# Reading an antibody interface with a DUF3006 protein

The target was a DUF3006 domain-containing protein from Clostridium.

Target sequence: MRRSYIVDRIEGSFAVCEEEDGTMENISLEKIKGDIRDGVILLETCKGYFRVDEEKTREREKEVQDFMKGMWSDEE

Starting antibody Fv, numbered sequentially along each chain: VH: QVQLVQSGAEVKKPGASVKVSCKASGYGSILLFLTWVRQAPGQGLEWMGWIDFPLGRANYAQRLQGRVTMTTDTSTSTAYMELRSLRSDDTAVYYCARVTMQFTPTNNLRLDPWGQGTLVTVSS VL: DIQMTQSPSSLSASVGDRVTITCRASQSISDNLNWYQQKPGKAPKLLISAASILQSGVPSRFSGSGSGTDFTLTISSLQPDDFATYYCQQGIIKFLTFGQGTKLEIK

Predicted starting complex, target first:
Amino acid sequence: MRRSYIVDRIEGSFAVCEEEDGTMENISLEKIKGDIRDGVILLETCKGYFRVDEEKTREREKEVQDFMKGMWSDEE
Amino acid sequence: QVQLVQSGAEVKKPGASVKVSCKASGYGSILLFLTWVRQAPGQGLEWMGWIDFPLGRANYAQRLQGRVTMTTDTSTSTAYMELRSLRSDDTAVYYCARVTMQFTPTNNLRLDPWGQGTLVTVSS
Amino acid sequence: DIQMTQSPSSLSASVGDRVTITCRASQSISDNLNWYQQKPGKAPKLLISAASILQSGVPSRFSGSGSGTDFTLTISSLQPDDFATYYCQQGIIKFLTFGQGTKLEIK
């Protein structure tokens, strides 16, 4: 079973994450491989271990920016 | 842990301007969108506008259009809100807050975390 | 602009009570409704997003429901820490809008 998470913020030794169904979960930083920062997508690689998916992170960032651009770009 | 730390309280006279800062800090914190919300004493929350933090592009509440300017300094991770031509009814606590879009399936925009607030008092 | 109307504006309740606060949007916002708790002298705190999703660290006695225009925040058994002002906020339309707030006081 592979679940995706998005890092909302880092608190101490944990990433506070949102799962795709909206539920919140704390994931220990020592179980995450990659450049951990706000807004990155995590993929579960094996039970309880994760990696940063840079490609999905970039795709998500573009989706958010496109949505927000529609909110801002209705003038000029 | 992203934290938003705002500048200190200000006392201003009518007709003056105020500029409130909001600095983001914390390991791994990245700001993309930020909003300003104010609250007059004993009153509710009033949205003031948004800013795209990296681009410095803002959109303002219509009631404040022409009097408010929101800017950013990406090198210091700091956002600014300037309110001009102050009136006594601008007395309020001014908050900044991070805006995030909820993960799928919704496009819901929510505000978390908030800065601690900055009291601006406008009195003669 | 979307107007958000909360009811009641204030209420008094005792520890252990079940409390219900409502929020109505002037047009459908689907489930794009957030709830905040604010204690005196403090910034608002996000409790519930998308009508029903509890945020990290929020006690399970808080719950949210609704879709479209009518939304409800429920506290199943009121605790002393829950006396505060509660705000709803629509999260989908360009100009964010808050309800006017519901002040919950100890009886």
């Amino acid at each position: 079973m592979r679940r995706s998470y998005i890092v909302d913020r880092i608190e101490g030794s944990f990433a506070v994450c949102e799962e795709e169904d909206g539920t919140m979960e704390n994931i220990s930083l020592e179980k995450i491989k990659g450049d951990i920062r706000d807004g990155v997508i995590l993929l579960e690689t094996c039970k309880g271990y994760f990696r940063v998916d840079e490609e999905k992170t970039r795709e998500r960032e573009k989706e958010v920016q496109d949505f927000m651009k529609g909110m801002w770009s209705d003038e000029e | 842990q992203v934290q938003l730390v705002q500048s200190g309280a200000e006392v201003k006279k009518p007709g003056a301007s105020v500029k409130v800062s909001c600095k983001a800090s914390g390991y791994g914190s990245i700001l993309l969108f930020l909003t300003w919300v104010r609250q007059a004493p004993g009153q509710g929350l009033e949205w003031m506008g948004w800013i795209d933090f990296p681009l410095g592009r803002a959109n303002y509440a219509q009631r404040l259009q022409g009097r408010v300017t929101m800017t950013t300094d990406t090198s210091t991770s700091t956002a600014y809100m300037e309110l001009r031509s102050l009136r006594s009814d601008d007395t309020a606590v001014y908050y900044c807050a991070r805006v995030t879009m909820q993960f799928t399936p919704t496009n819901n925009l929510r505000l978390d975390p908030w800065g601690q607030g900055t009291l601006v008092t406008v009195s003669s | 602009d979307i107007q958000m109307t909360q009811s009641p504006s204030s209420l008094s309740a005792s520890v252990g009570d079940r409390v219900t606060i409502t929020c109505r949007a002037s047009q459908s916002i689907s489930d794009n409704l957030n709830w905040y708790q604010q204690k005196p002298g403090k910034a608002p705190k996000l409790l519930i997003s998308a009508a029903s999703i509890l945020q990290s660290g929020v006690p399970s006695r808080f719950s949210g429901s609704g879709s479209g225009t009518d939304f409800t925040l429920t506290i199943s058994s009121l605790q002393p820490d829950d006396f505060a002002t509660y705000y709803c906020q629509q999260g989908i339309i360009k100009f964010l809008t808050f309800g006017q707030g519901t002040k919950l006081e100890i009886k």

Every structure, and every verdict on whether binding rose, fell or held, was computed rather than measured.

## The heavy-chain loops around target D8, E18 and D38

The first variant combined heavy F33N, R98K and M101V, and was predicted to bind worse. Heavy F33 had packed against target V64, M68 and W72, whereas asparagine only grazed M68. Lysine lost the arginine's salt bridges to target D8 and D38, and valine kept hydrophobic contacts but lost a backbone hydrogen bond to target R60. Any of these could have mattered.

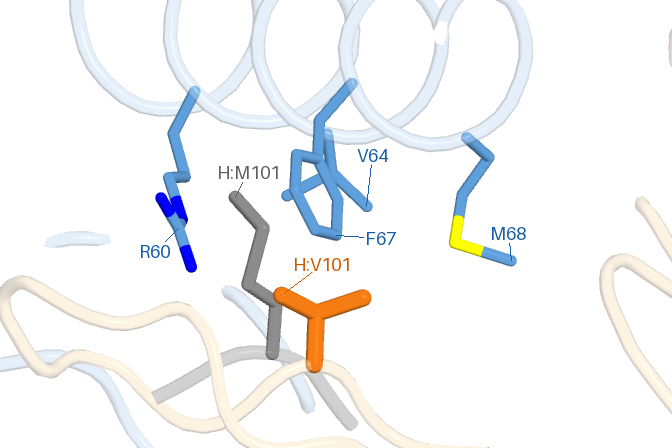
Heavy M101V, with the old side chain gray, the new one orange, and target R60, V64, F67 and M68 blue. Dashes in these pictures mark polar contacts in a single prediction; some don't hold up in repeat predictions, and the text doesn't count them.

Heavy G28Y, F103Y and R110E, together with light Q55V, gave a large predicted loss. The complex could not be modelled reliably, so there were no new contacts to read. Heavy R110 had paired with target E18, which made charge repulsion one possible cause.

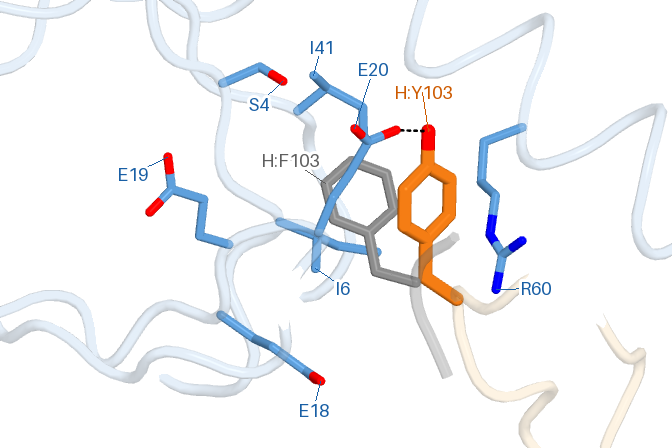
Heavy F103Y with target I6, E18, E20 and I41.

Heavy G28R alone was predicted to bind better, and became the parent. Glycine had offered just a backbone hydrogen bond to target D38. Arginine kept a bond there, formed a salt bridge with target D35, hydrogen-bonded to the I36 backbone and lay against R37. A long, positive side chain apparently suited this acidic loop.

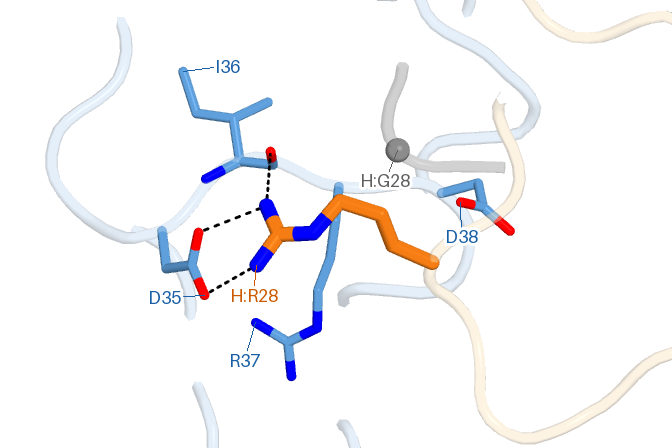
Heavy G28R beside target D35, I36, R37 and D38, with the old binder laid onto the new pose.

With heavy S29E, F103T and R110S plus light S56W, predicted affinity was much lower. Heavy F103 had nestled among target residues including I6, E18 and I41, a site that threonine hardly reached. Serine gave up the salt bridge to target E18, and the new glutamate sat near the like charge of target E61. The tryptophan's packing on target V16 and N26 evidently did not compensate.

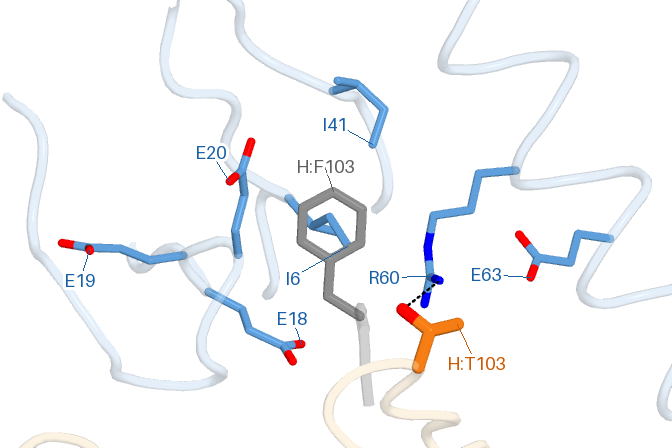
Heavy F103T with target I6, E18, I41 and R60.

Heavy Y27N, F33V, M101S and T104K were expected to reduce affinity sharply. Heavy M101 had rested on target V64 and F67, while the small, polar serine only brushed V64. Lysine lost the threonine's hydrogen bond to the target E20 backbone. The whole binder also shifted, further obscuring the cause.

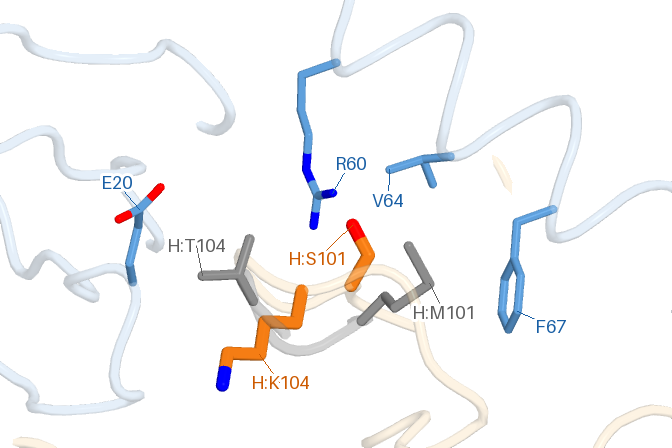
Heavy M101S and T104K with target E20, R60, V64 and F67.

## The CDR2 loops and heavy position 102

Heavy D52S, L55E and T100V with light I53F brought a predicted gain, and all were carried forward. Heavy E55 hydrogen-bonded to target Q65 and packed against K69, where leucine had made no lasting contact. Light F53 extended the isoleucine's contact with target G22 to D21. The other two positions kept their contacts, and no mutation could be credited alone.

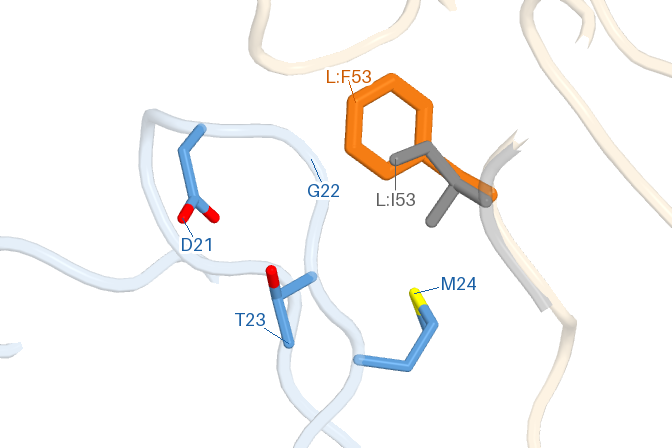
Light I53F beside target D21, G22, T23 and M24.

On this new parent, heavy Q102L was predicted to be strongly deleterious. Glutamine had packed against target E18. Leucine did too, added target I6 and D8, and kept the backbone hydrogen bond to R60. Why would more contact hurt? Perhaps leucine shielded two carboxylates from water while offering them no polar partner.

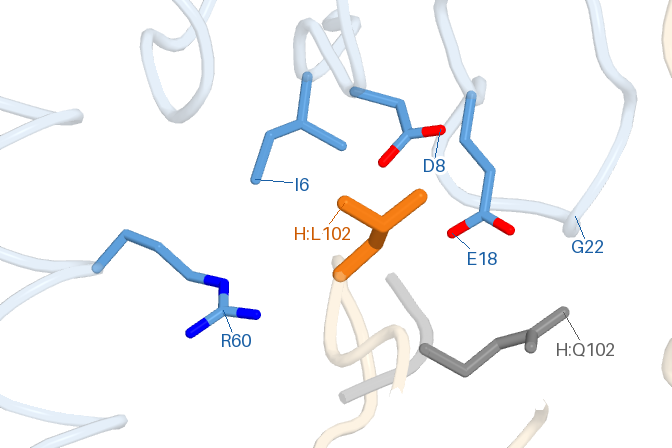
Heavy Q102L among target I6, D8, E18 and R60.

Heavy S52L with light F53Y, L54F and I93L was predicted to bind worse. Heavy position 52 exchanged target W72 for M68, and the tyrosine added a hydrogen bond to the target D21 backbone. Elsewhere, heavy F33 lost target V64 and heavy E55 lost its bond to target Q65. The contacts did not single out a cause.

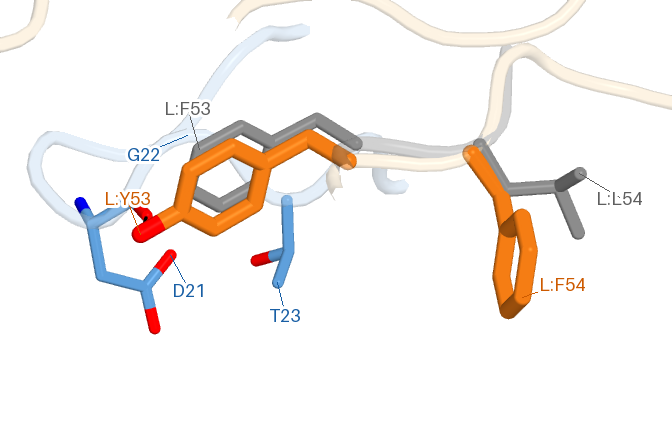
Light F53Y and L54F with target D21, G22 and T23.

Heavy R57K was predicted to be neutral, and the parent stayed. Arginine had only skimmed target W72 and E76, and lysine likewise skimmed W72. Keeping the charge at such a lightly engaged position seemed to change little.

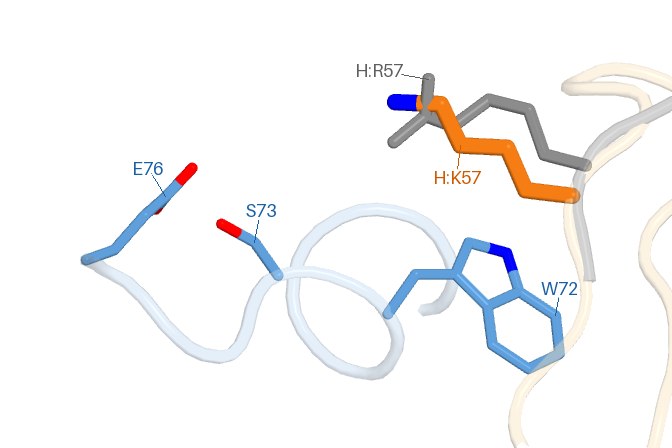
Heavy R57K near target W72, S73 and E76.

For heavy S29L, Q102Y and D112Y, the predicted loss was large. Tyrosine at heavy 102 reached target I6 and hydrogen-bonded to D8, but the binder moved. Heavy position 29 let go of target D38, and the salt bridges from heavy D112 to target R9 and from heavy R28 to target D35 disappeared.

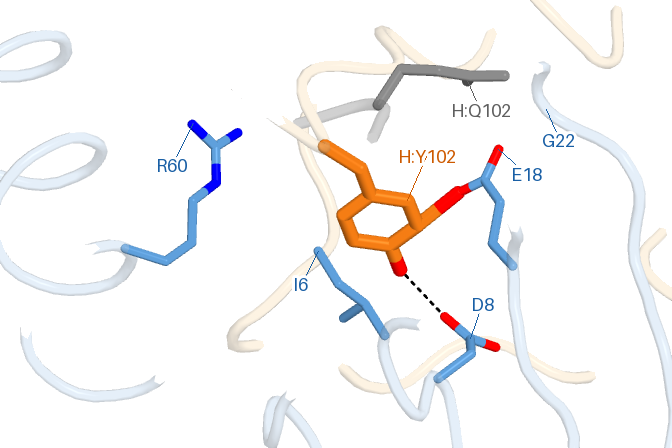
Heavy Q102Y among target I6, D8, E18 and R60.

## CDR-H3 between the target's strands and helix

Heavy R57K, Q102A and T106I together were expected to enhance affinity, and this variant became the parent. Heavy T106 had made no stable contact, whereas isoleucine lay along the target helix at R60, E63, V64 and F67. Alanine withdrew from target E18 but kept the backbone bond to R60, and lysine packed against target W72. Since heavy R57K alone had been neutral, the gain probably came from one or both CDR-H3 mutations.

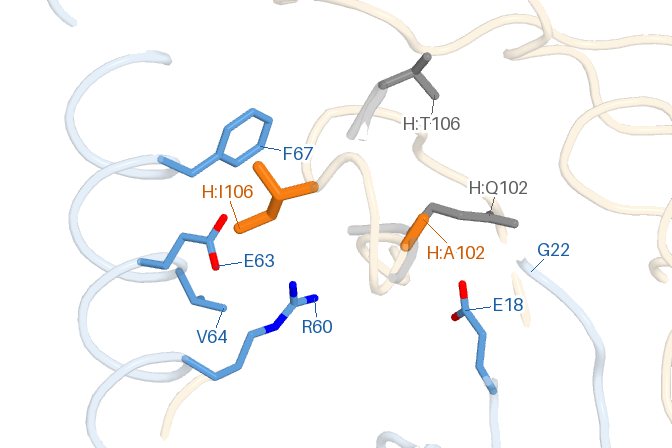
Heavy Q102A and T106I with target E18, R60, E63, V64 and F67.

Heavy A102L was predicted to bind far worse. Leucine again pressed against target I6, D8 and E18, while neighbouring heavy M101 lost its bond to target R60 and its packing on F67. Leucine had now lost to both glutamine and alanine, suggesting that this acidic spot disfavored hydrophobic bulk.

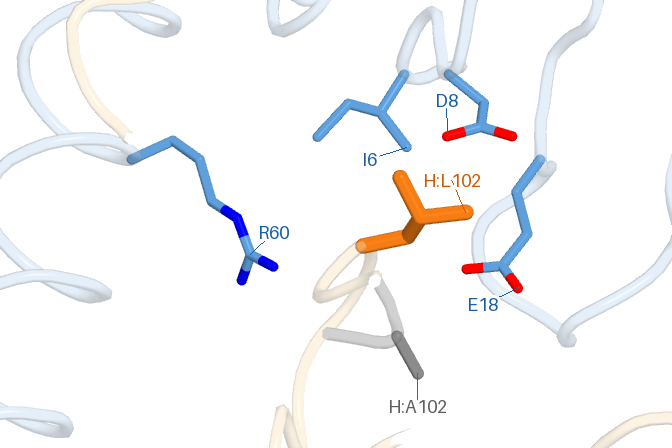
Heavy A102L among target I6, D8, E18 and R60.

Combining heavy F33V, M101F and A102L left predicted affinity far below the parent's. Valine still touched target M68. The new phenylalanine covered target V64, F67 and M68 but lacked the methionine's backbone bond to R60. Leucine again met target D8 and E18, and might have accounted for the loss by itself.

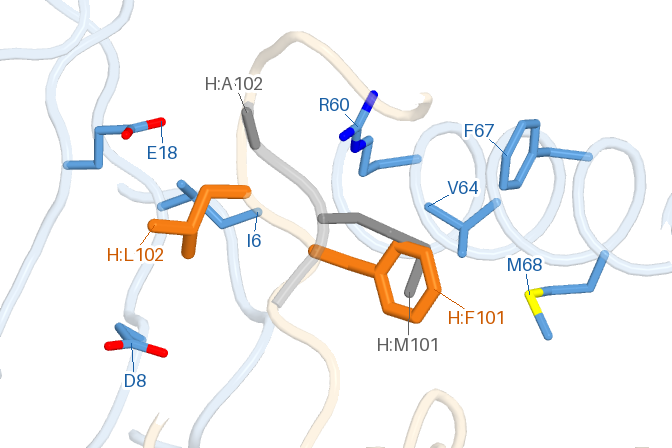
Heavy M101F and A102L with target D8, E18, V64, F67 and M68.

Heavy T104G was predicted to be highly deleterious. Threonine had only grazed target E18 and E20, so losing those contacts explained little. However, adjacent heavy F103 lost its backbone hydrogen bonds to target E18 and R60. The branched threonine may have held the loop in a shape that flexible glycine could not maintain.

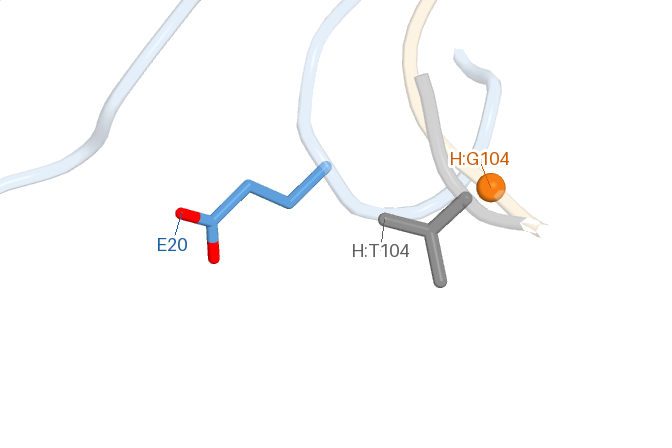
Heavy T104G near target E20.

Heavy I106Y lowered predicted affinity. Of the helical patch that isoleucine had covered, tyrosine retained only target E63, giving up R60, V64 and F67. The larger, flat ring presumably fitted this surface less well than a compact aliphatic group.

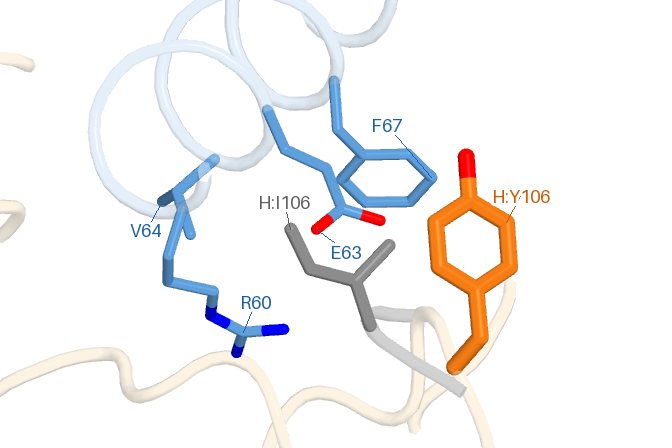
Heavy I106Y with target R60, E63, V64 and F67.

Heavy A102L and N107G with light I92L produced a large predicted loss. Heavy L102 once more lay against target D8 and E18, and glycine surrendered most of the asparagine's contact with target F67. Light position 92 had no lasting contact before or after. Given its effect alone, heavy A102L was the likeliest cause.

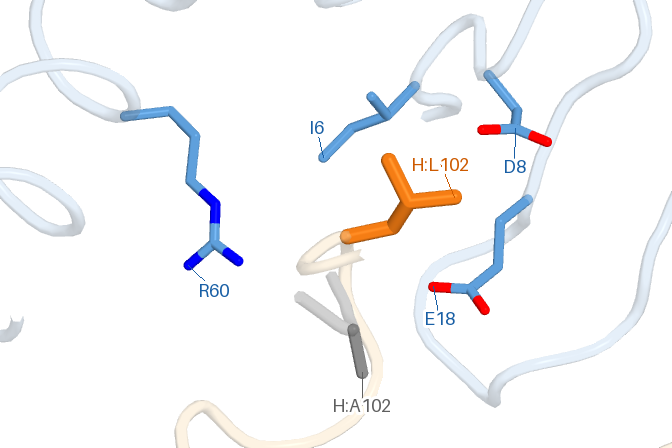
Heavy A102L beside target I6, D8, E18 and R60.

## The interface as a whole

The best design carried heavy G28R, D52S, L55E, R57K, T100V, Q102A and T106I, plus light I53F. It was predicted to bind far better than the starting Fv, and its interface was modelled with confidence.

Its sequence: VH: QVQLVQSGAEVKKPGASVKVSCKASGYRSILLFLTWVRQAPGQGLEWMGWISFPEGKANYAQRLQGRVTMTTDTSTSTAYMELRSLRSDDTAVYYCARVVMAFTPINNLRLDPWGQGTLVTVSS VL: DIQMTQSPSSLSASVGDRVTITCRASQSISDNLNWYQQKPGKAPKLLISAASFLQSGVPSRFSGSGSGTDFTLTISSLQPDDFATYYCQQGIIKFLTFGQGTKLEIK

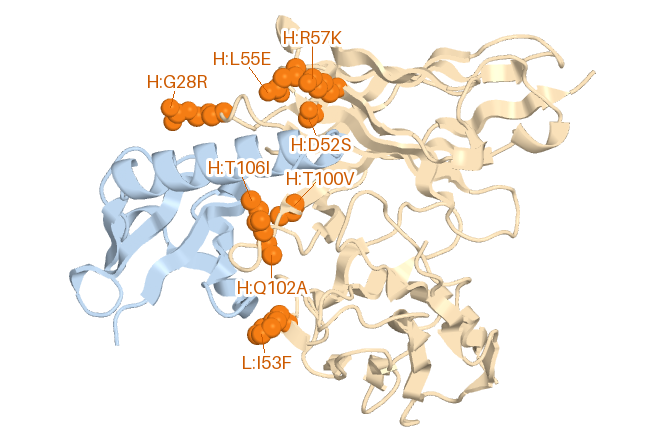
The final complex, with the target pale blue, the binder pale orange and the side chains that differ from the start as orange spheres.

So what did this target want? The predictions favored a CDR-H3 spanning its strands and helix. Heavy F103 supplied an aromatic ring against target I6, E18 and I41, while heavy M101 and I106 supplied aliphatic packing on target V64 and F67.

Around that core, they favored complementary charges: heavy R28 with target D35, heavy R98 with target D8, heavy R110 with target E18, and heavy D112 with target R9. Of these, only heavy R28 was tested alone. Light F53, at the edge of the site, also had support only as part of a group.

The predictions favored alanine or glutamine at heavy 102 and threonine at heavy 104. The things to avoid were hydrophobic bulk beside target D8 and E18, glycine at heavy 104 and tyrosine at heavy 106. Extra contact alone did not ensure a predicted gain, and a residue that scarcely met the target could still matter greatly.